Target, the bacterial small ribosomal subunit protein uS11: MVTTEKTTPTKKKKSKFQPRLLKGRGQAHIKSTYNNTIVSISDMNGNVICWSTSGRCGFKSAKKSTPYAAGVVVKTIAPQAKEAGIKEVDVLVRGIGPAREAAMRALAANGIQIVSIKDVTPVPHNGCRPKKPRRV

Starting nanobody: QVQLVESGGGLVQAGGSLRLSCAASGSNFRKMAIGWYRQAPGKQREVVATSDILGTPKYADSVKGRFTISRDNDKNTVDLQMNNLKPEDTADYYCRARGSRNFRETLDYWGQGTQVTVSS

In silico complex, binder last:
């Protein structure tokens, strides 16, 4: 949340700041493309707090979509997310491959708990058969 | 439609141990982050330990090294092993399950709690 206008120094603690993250819950968006891995962390309203990509982390070509690169991307942004108060995330994941699982595991390894995962990849219904689901 | 039932609370002397258990029913346990919270009289409820949906544990600083959270997906339970208990651990302990329904709704359920008293 922004201090309204003028001076940055009004950021000194002591004001009745309205925390937008009272529960420390945010969203993590993981997008795996054929030549990049993009991870962003936002508040529950979708306002992005921090983000990076495997390309911004210095990986090139096929290495951009590896599990290792995904881990480095998350390690790069996790401190800023935690400093902003994010303790847990709903994960929205798009794309196929081991990089997306590695990014999710890296979130947890860096202290950002995962409370849900939603796969929003647009795919036909014939690749993976779901195991018998358990419900209510 | 998730019910959480805590058990294992009681009276114990300082330095002792207790094991709390949270049994979940009527839900897809594997898709929920489940954790333990506590509330001492006159204080706000605080997180003690959580296990996210990947099974990764996280602990409050005040209990690290003394408490261990464990998850059993076959029994639909999340246990909290509490060792080297101190009087400041005295509180009502609550199990909480968090998740989503059909990828649209945030789910948040609490148990009724179990009392832990640590005597000096």
């Amino acid at each position: 949340m922004v201090t309204t206008e003028k001076t940055t120094p009004t950021k000194k603690k002591k004001s009745k700041f309205q925390p937008r993250l009272l529960k420390g819950r945010g969203q993590a968006h993981i997008k795996s493309t054929y030549n990049n891995t993009i991870v962003s962390i936002s508040d529950m309203n979708g306002n992005v707090i921090c983000w990076s990509t495997s390309g911004r982390c210095g990986f090139k070509s096929a290495k951009k979509s590896t599990p290792y690169a995904a881990g480095v991307v998350v390690k790069t942004i996790a401190p800023q997310a935690k400093e902003a108060g994010i303790k847990e995330v709903d994960v929205l994941v798009r794309g196929i491959g081991p990089a997306r699982e590695a990014a999710m595991r890296a979130l947890a390894a860096n202290g950002i708990q995962i409370v849900s995962i939603k796969d929003v990849t647009p795919v036909p219904h014939n690749g993976c058969r779901p195991k018998k689901p358990r419900r209510v | 439609q998730v019910q959480l039932v805590e058990s294992g609370g009681g009276l114990v002397q300082a330095g002792g141990s207790l094991r709390l258990s949270c049994a979940a029913s009527g839900s897809n346990f594997r898709k929920m982050a489940i954790g333990w919270y506590r509330q001492a009289p006159g204080k706000q409820r605080e997180v003690v330990a959580t296990s996210d949906i990947l099974g990764t544990p996280k602990y409050a600083d005040s209990v690290k090294g003394r408490f261990t959270i464990s998850r059993d997906n076959d029994k639909n339970t999340v246990d909290l092993q509490m060792n080297n208990l101190k009087p400041e651990d005295t509180a009502d302990y609550y199990c909480r399950a968090r998740g989503s329904r059909n990828f649209r709704e945030t789910l948040d359920y609490w148990g009724q709690g179990t009392q832990v008293t640590v005597s000096s």

The site centred on the target's Gln113, Ile114 and Val115, a loop running into a strand, beside a helix carrying Met104, Arg105 and Ala108. The nanobody's CDR2 lay along this stretch, with its Ile53 hydrogen-bonded backbone to backbone with the target's Ile114. CDR3 reached toward the target's Arg25, Glu88 and Lys118. Numbering runs sequentially along each chain, without an antibody numbering scheme.

Nothing was measured at the bench: all structures and binding effects here are a model's predictions. Each mutant was made from the current lead, initially the starting nanobody, and compared with it. Substitutions always refer to the nanobody.

Leu54→Trp, in CDR2, was predicted to bind far more weakly. The leucine had rested against the target's Met104, Arg105 and Ile114, where helix and loop meet. With tryptophan there, the model could not place the nanobody reliably, suggesting that the large, rigid ring did not fit.

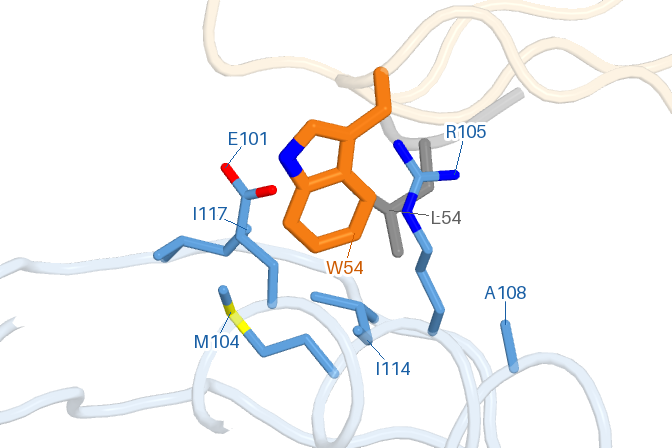
Leu54→Trp near target Met104, Arg105 and Ile114, with the old side chain gray, the new one orange and target residues blue. In every panel, a dashed line is a polar contact in that particular model; only those that persist from model to model count as bonds in the text.

Met32→Leu + Asn102→Gly + Thr106→Pro was predicted to bind more tightly and became the current lead. Positions 32 in CDR1 and 102 in CDR3 made no lasting target contact before or after. At CDR3 position 106, threonine had only grazed the target's Arg25, whereas proline packed against its Leu22. The nanobody shifted, and its Arg98 added packing against the target's Glu88. Proline's nonpolar ring is a plausible contributor, though the three effects cannot be separated.

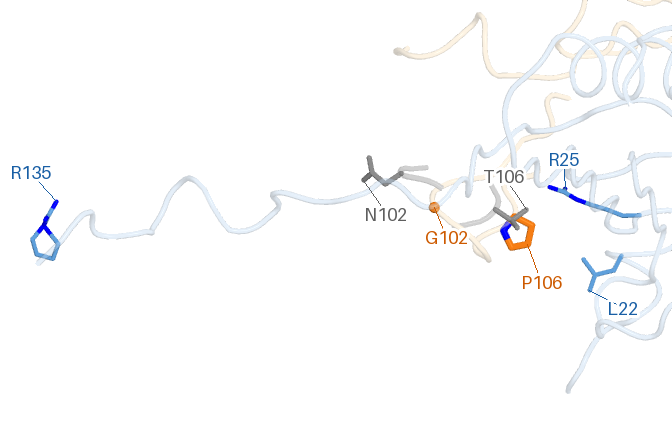
Thr106→Pro and Asn102→Gly, with target Leu22, Arg25 and Arg135.

Ser51→Ala + Leu107→Phe gave weaker predicted binding. Old and new residues alike only brushed the target, at Gln113 for CDR2 position 51 and Arg25 for CDR3 position 107. The pose moved, and the nanobody's Phe103 traded the target's Lys118 for Gln27. These small changes do not clearly explain the loss.

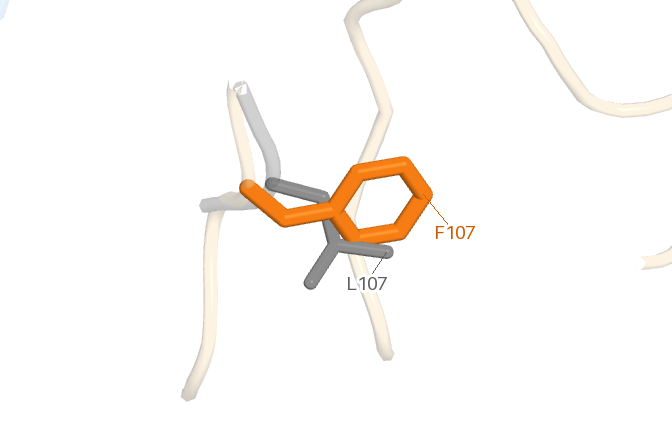
Leu107→Phe, with the earlier nanobody overlaid on the new pose and no target residue close enough to draw.

With Asp52→Asn, predicted binding was much weaker. This CDR2 aspartate had packed against the target's Gln113 and Ile114 and hydrogen-bonded to the Ile114 backbone. Asparagine is almost the same size, yet it left no dependable pose. The carboxylate's charge, or its two hydrogen-bond acceptors, may therefore matter as well as shape.

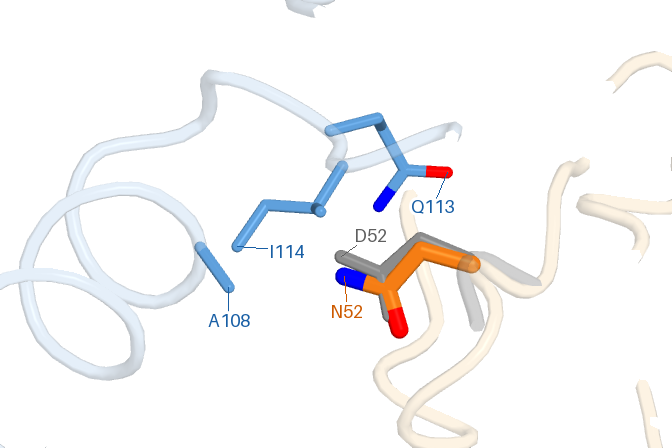
Asp52→Asn overlaid on the lead's pose, near target Ala108, Gln113 and Ile114.

Asp52→Pro was also predicted to bind far more weakly, and no convincing complex formed. Proline's side chain cannot replace aspartate's hydrogen bond to the target's Ile114, and its ring may strain the backbone just before the nanobody's Ile53.

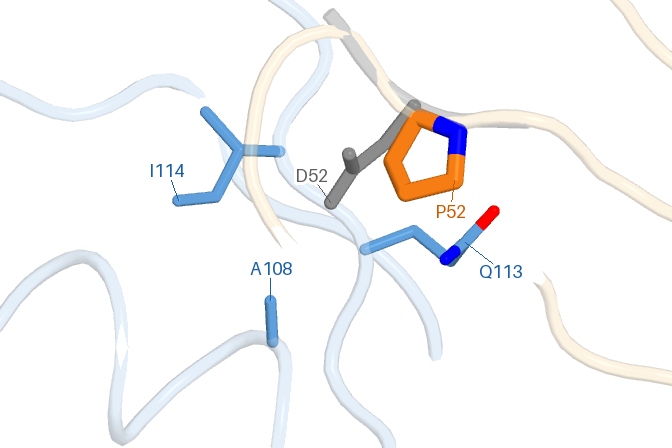
Asp52→Pro overlaid on the lead's pose, beside target Gln113 and Ile114.

The mutant Thr50→Val + Asp52→Leu + Arg98→Ser was expected to bind much more weakly. It removed the groups behind three polar links to the target: Thr50's hydrogen bond to Gln113, Asp52's to Ile114, and Arg98's salt bridge with Glu88. Its position on the target became uncertain. Given the earlier mutants, losing Asp52 might have been enough.

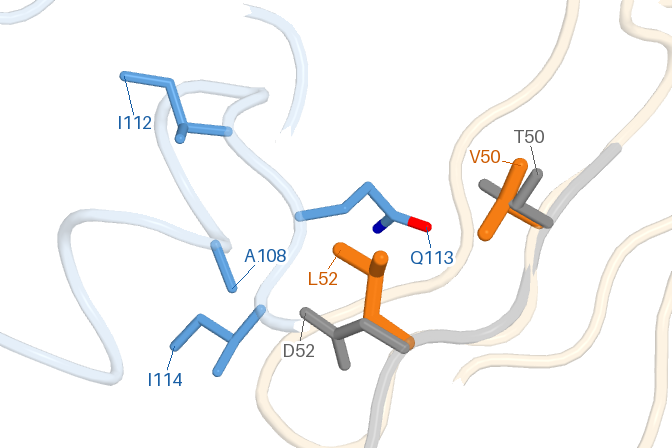
Asp52→Leu and Thr50→Val overlaid on the lead's pose, with target Ile112, Gln113 and Ile114.

For Ser51→Tyr, the prediction was far weaker binding, with no settled pose. Serine had hardly touched the target's Gln113, so lost contacts explain little. A bulky ring between the nanobody's Thr50 and Asp52 may have distorted the segment that positions both.

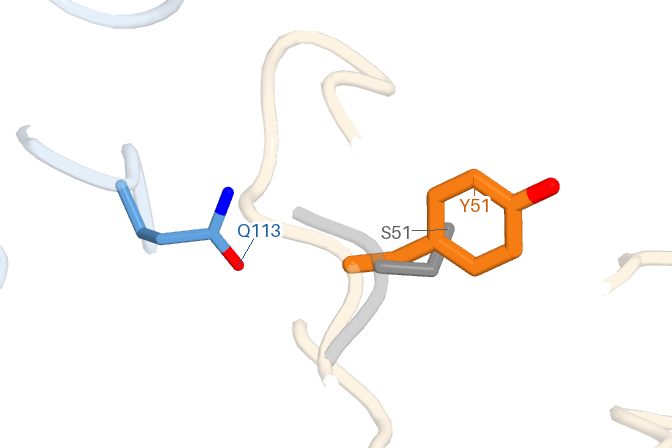
Ser51→Tyr overlaid on the lead's pose, near target Gln113.

Phe103→Leu, in CDR3, was predicted to bind about as tightly as the current lead, which stayed in place. The pose shifted, but leucine lay against the target's Lys118 as phenylalanine had. This contact apparently did not need an aromatic ring.

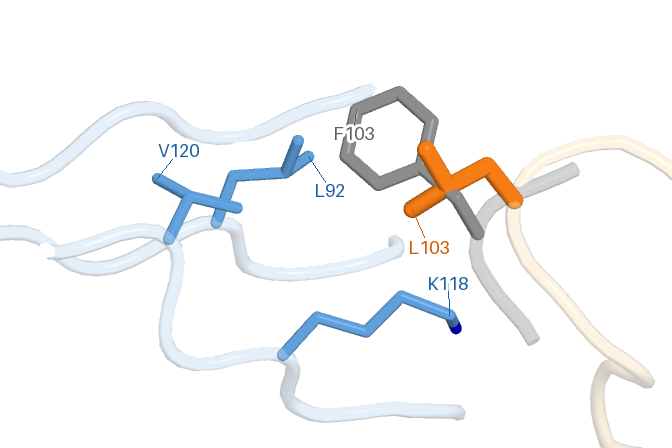
Phe103→Leu, with target Leu92, Lys118 and Val120.

Arg98→Pro was predicted to bind more tightly and took over as the current lead. Arginine had packed against the target's Glu88 and Val115 and formed a salt bridge with Glu88; proline kept only the Val115 contact. As the nanobody moved, however, its Arg96 picked up the salt bridge, and both Arg96 and framework Tyr37 met the target's Leu22. Its Phe103 left the target's Lys118. Proline may have favored a CDR3 shape that gained hydrophobic contact while keeping the charge pair.

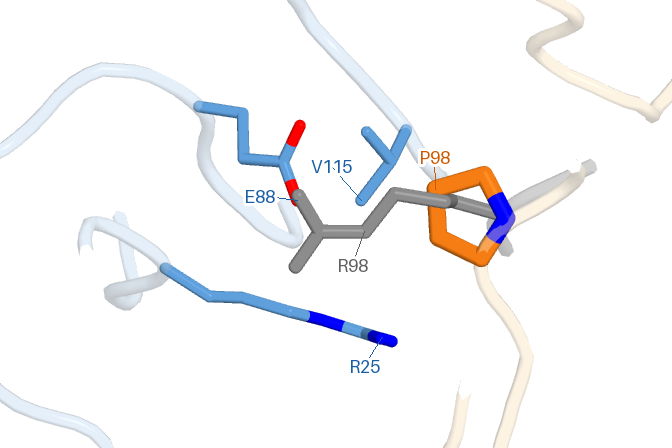
Arg98→Pro near target Arg25, Glu88 and Val115, with the earlier nanobody overlaid on the new pose.

Ser51→Tyr + Thr56→Ile + Pro106→Asp was modelled as binding far more weakly, and it could not be placed with confidence. In the lead, Thr56 packed on the target's Ala108 and made a backbone hydrogen bond to Gln113, while Pro106 now lay against the target's Arg25 and Met44. Tyrosine at 51 had been damaging alone, so this says little about the other two substitutions.

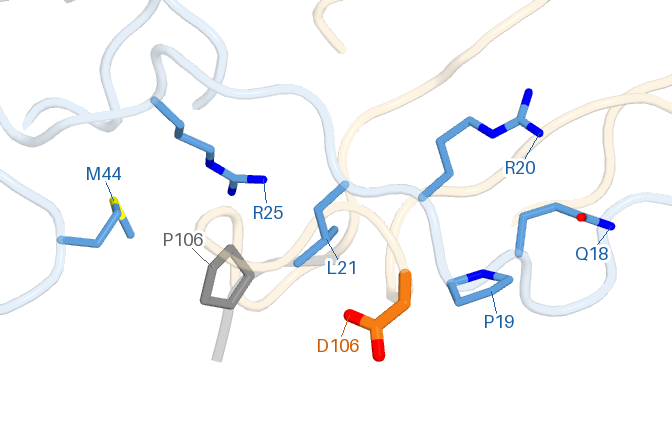
Pro106→Asp overlaid on the lead's pose, with target Arg20, Leu21, Arg25 and Met44.

Lys58→Leu + Leu107→Ile brought tighter predicted binding and became the current lead. At CDR2 position 58, leucine gave up lysine's hydrogen bond to the target's Gly111 backbone but still packed against Gln113. Isoleucine kept the backbone hydrogen bond that Leu107 by then made to the target's Arg25. The pose shifted, but no new contact explains the gain, and neither substitution can claim it alone.

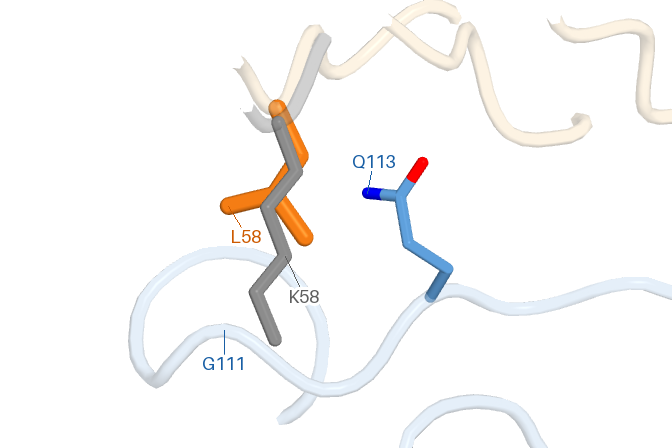
Lys58→Leu beside target Gly111 and Gln113.

Leu54→Phe + Leu58→Asn was predicted to bind more weakly. Phenylalanine kept the target's Ile114 but lost Met104 and Arg105, and asparagine scarcely reached Gln113. The nanobody's Asp52 lost a backbone hydrogen bond to Gln113, and its Pro106 left the target's Arg25. That arginine gained a salt bridge with the nanobody's Asp108, but also a like-charged neighbor in Arg96. Poorer CDR2 packing is a likely cause, consistent with the earlier tryptophan at 54.

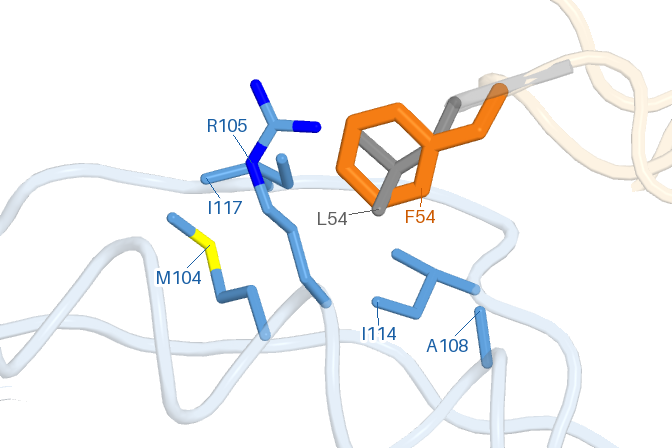
Leu54→Phe among target Met104, Arg105, Ala108 and Ile114.

Leu58→Glu weakened predicted binding. In a shifted pose, glutamate touched the target's Gly111 as well as Gln113, so lost contact was not the explanation. Holding a carboxylate against these uncharged residues may cost more in shed water than the extra contact returns.

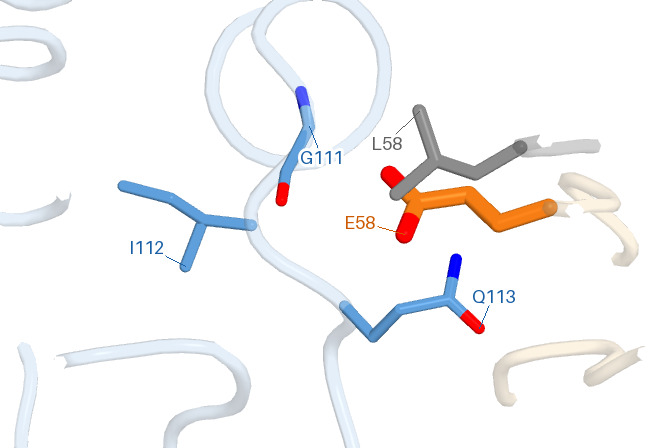
Leu58→Glu, with target Gly111, Ile112 and Gln113.

Asp52→Arg was predicted to bind much more weakly, leaving no reliable pose. Aspartate had been hydrogen-bonding to both Gln113 and Ile114 of the target. Arginine is longer and oppositely charged, and its side chain donates hydrogen bonds where aspartate's accepts them, probably a poor match for this spot.

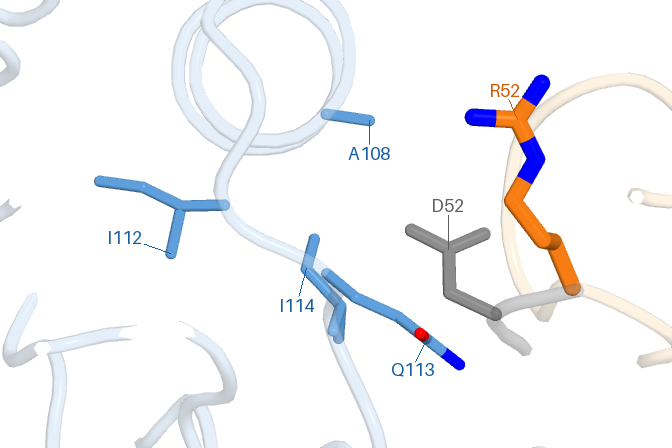
Asp52→Arg near target Ala108, Gln113 and Ile114.

Predicted binding was far weaker for Thr50→Arg + Asp52→Leu + Pro106→Asn, whose placement was also uncertain. It replaced Thr50's hydrogen-bonding hydroxyl at the target's Gln113, Asp52's carboxylate at Ile114, and the proline now nestled against the target's Leu21, Arg25 and Met44. Losing Asp52 could again account for the result by itself.

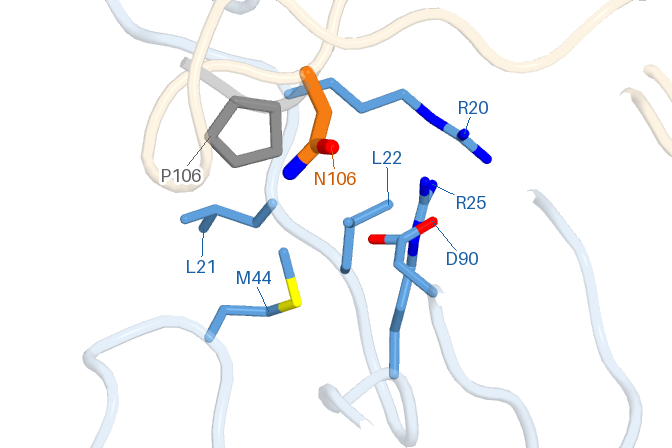
Pro106→Asn, with target Leu21, Leu22, Arg25 and Met44.

Leu58→Thr + Pro106→Leu was expected to bind more weakly. Threonine still packed against the target's Gln113, while leucine at 106 kept Arg25 and Met44 but lost Leu21. The nanobody's Asp108 lost its hydrogen bond to the target's Leu22 backbone, and its Arg96 came close to the positive Arg25. Proline's rigidity may have been holding CDR3 in place, though the threonine could share the blame.

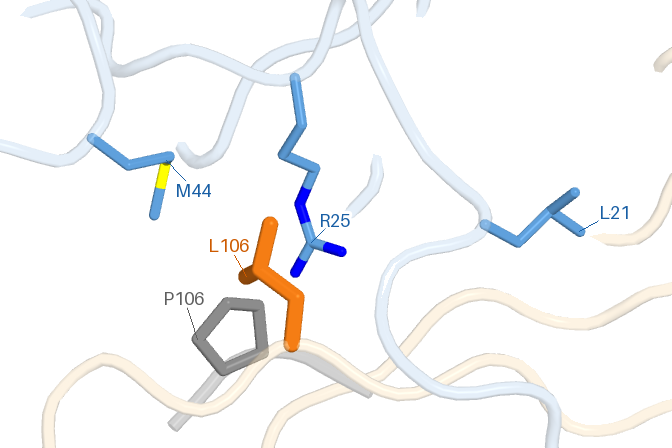
Pro106→Leu against target Leu21, Arg25 and Met44.

Asp52→Gln + Arg101→Val + Tyr109→Phe was predicted to bind far more weakly. Glutamine kept a hydrogen bond to the target's Ile114 backbone, but lost the packing there and the backbone bond to Gln113. In CDR3, valine reached the target's Asp90 and Lys118 where arginine had made no stable contact, and position 109 still made none. The shifted pose added some CDR2 packing, but the nanobody's Thr50 lost its bond to Gln113, and Ile53 lost both its backbone pairing with Ile114 and its contact with Val115. The new contacts apparently could not offset a disturbed CDR2.

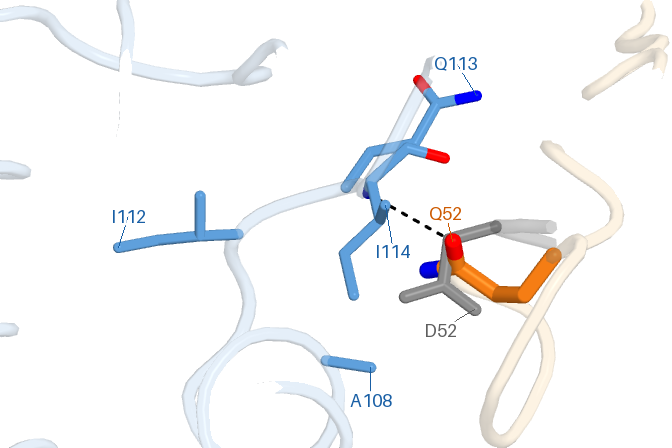
Asp52→Gln, with target Ala108, Ile112, Gln113 and Ile114.

The best design overall carried Met32→Leu + Lys58→Leu + Arg98→Pro + Asn102→Gly + Thr106→Pro + Leu107→Ile. It was predicted to bind far more tightly than the starting nanobody, with a confidently modelled interface.

Final nanobody: QVQLVESGGGLVQAGGSLRLSCAASGSNFRKLAIGWYRQAPGKQREVVATSDILGTPLYADSVKGRFTISRDNDKNTVDLQMNNLKPEDTADYYCRAPGSRGFREPIDYWGQGTQVTVSS

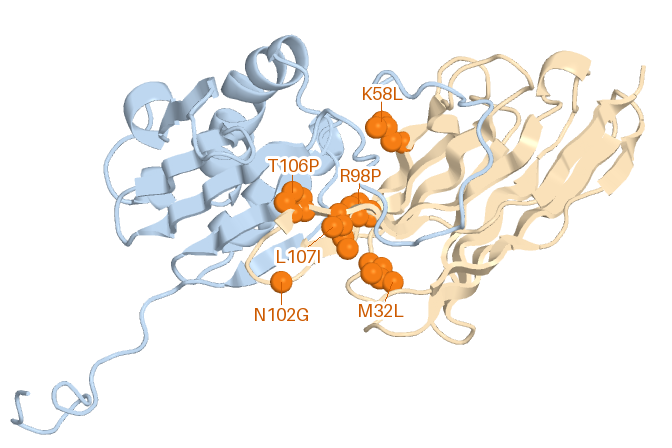
The whole final complex, with the target pale blue, the nanobody pale orange and side chains that differ from the start as orange spheres.

The predictions favor, above all, a CDR2 closely fitted to the target's Gln113 through Ile117. On the nanobody, that means aspartate at 52, with Thr50 and Thr56 hydrogen-bonding to Gln113 and Ile53 pairing with the Ile114 backbone. Leucine suits position 54, against the target's Met104 and Arg105, and position 58, against Gln113.

They also favor a second patch around the target's Leu21, Leu22, Arg25 and Met44. The nanobody covers it with compact proline at 106, framework aromatics Tyr37 and Trp110, and hydrogen bonds involving the backbone at Gly99, Ile107 and Asp108. Proline at 98 rests on the target's Val115, while the nanobody's Arg96 supplies the positive charge for Glu88. Position 103 tolerates leucine as well as phenylalanine.

The predictions argue against any tested replacement of Asp52, even asparagine, and against a bulky ring at 51, aromatics at 54 or an acid at 58. More tentatively, because the evidence comes from combined substitutions, they discourage small polar residues at 58, replacing Pro106, and bringing positive charge near the target's Arg25.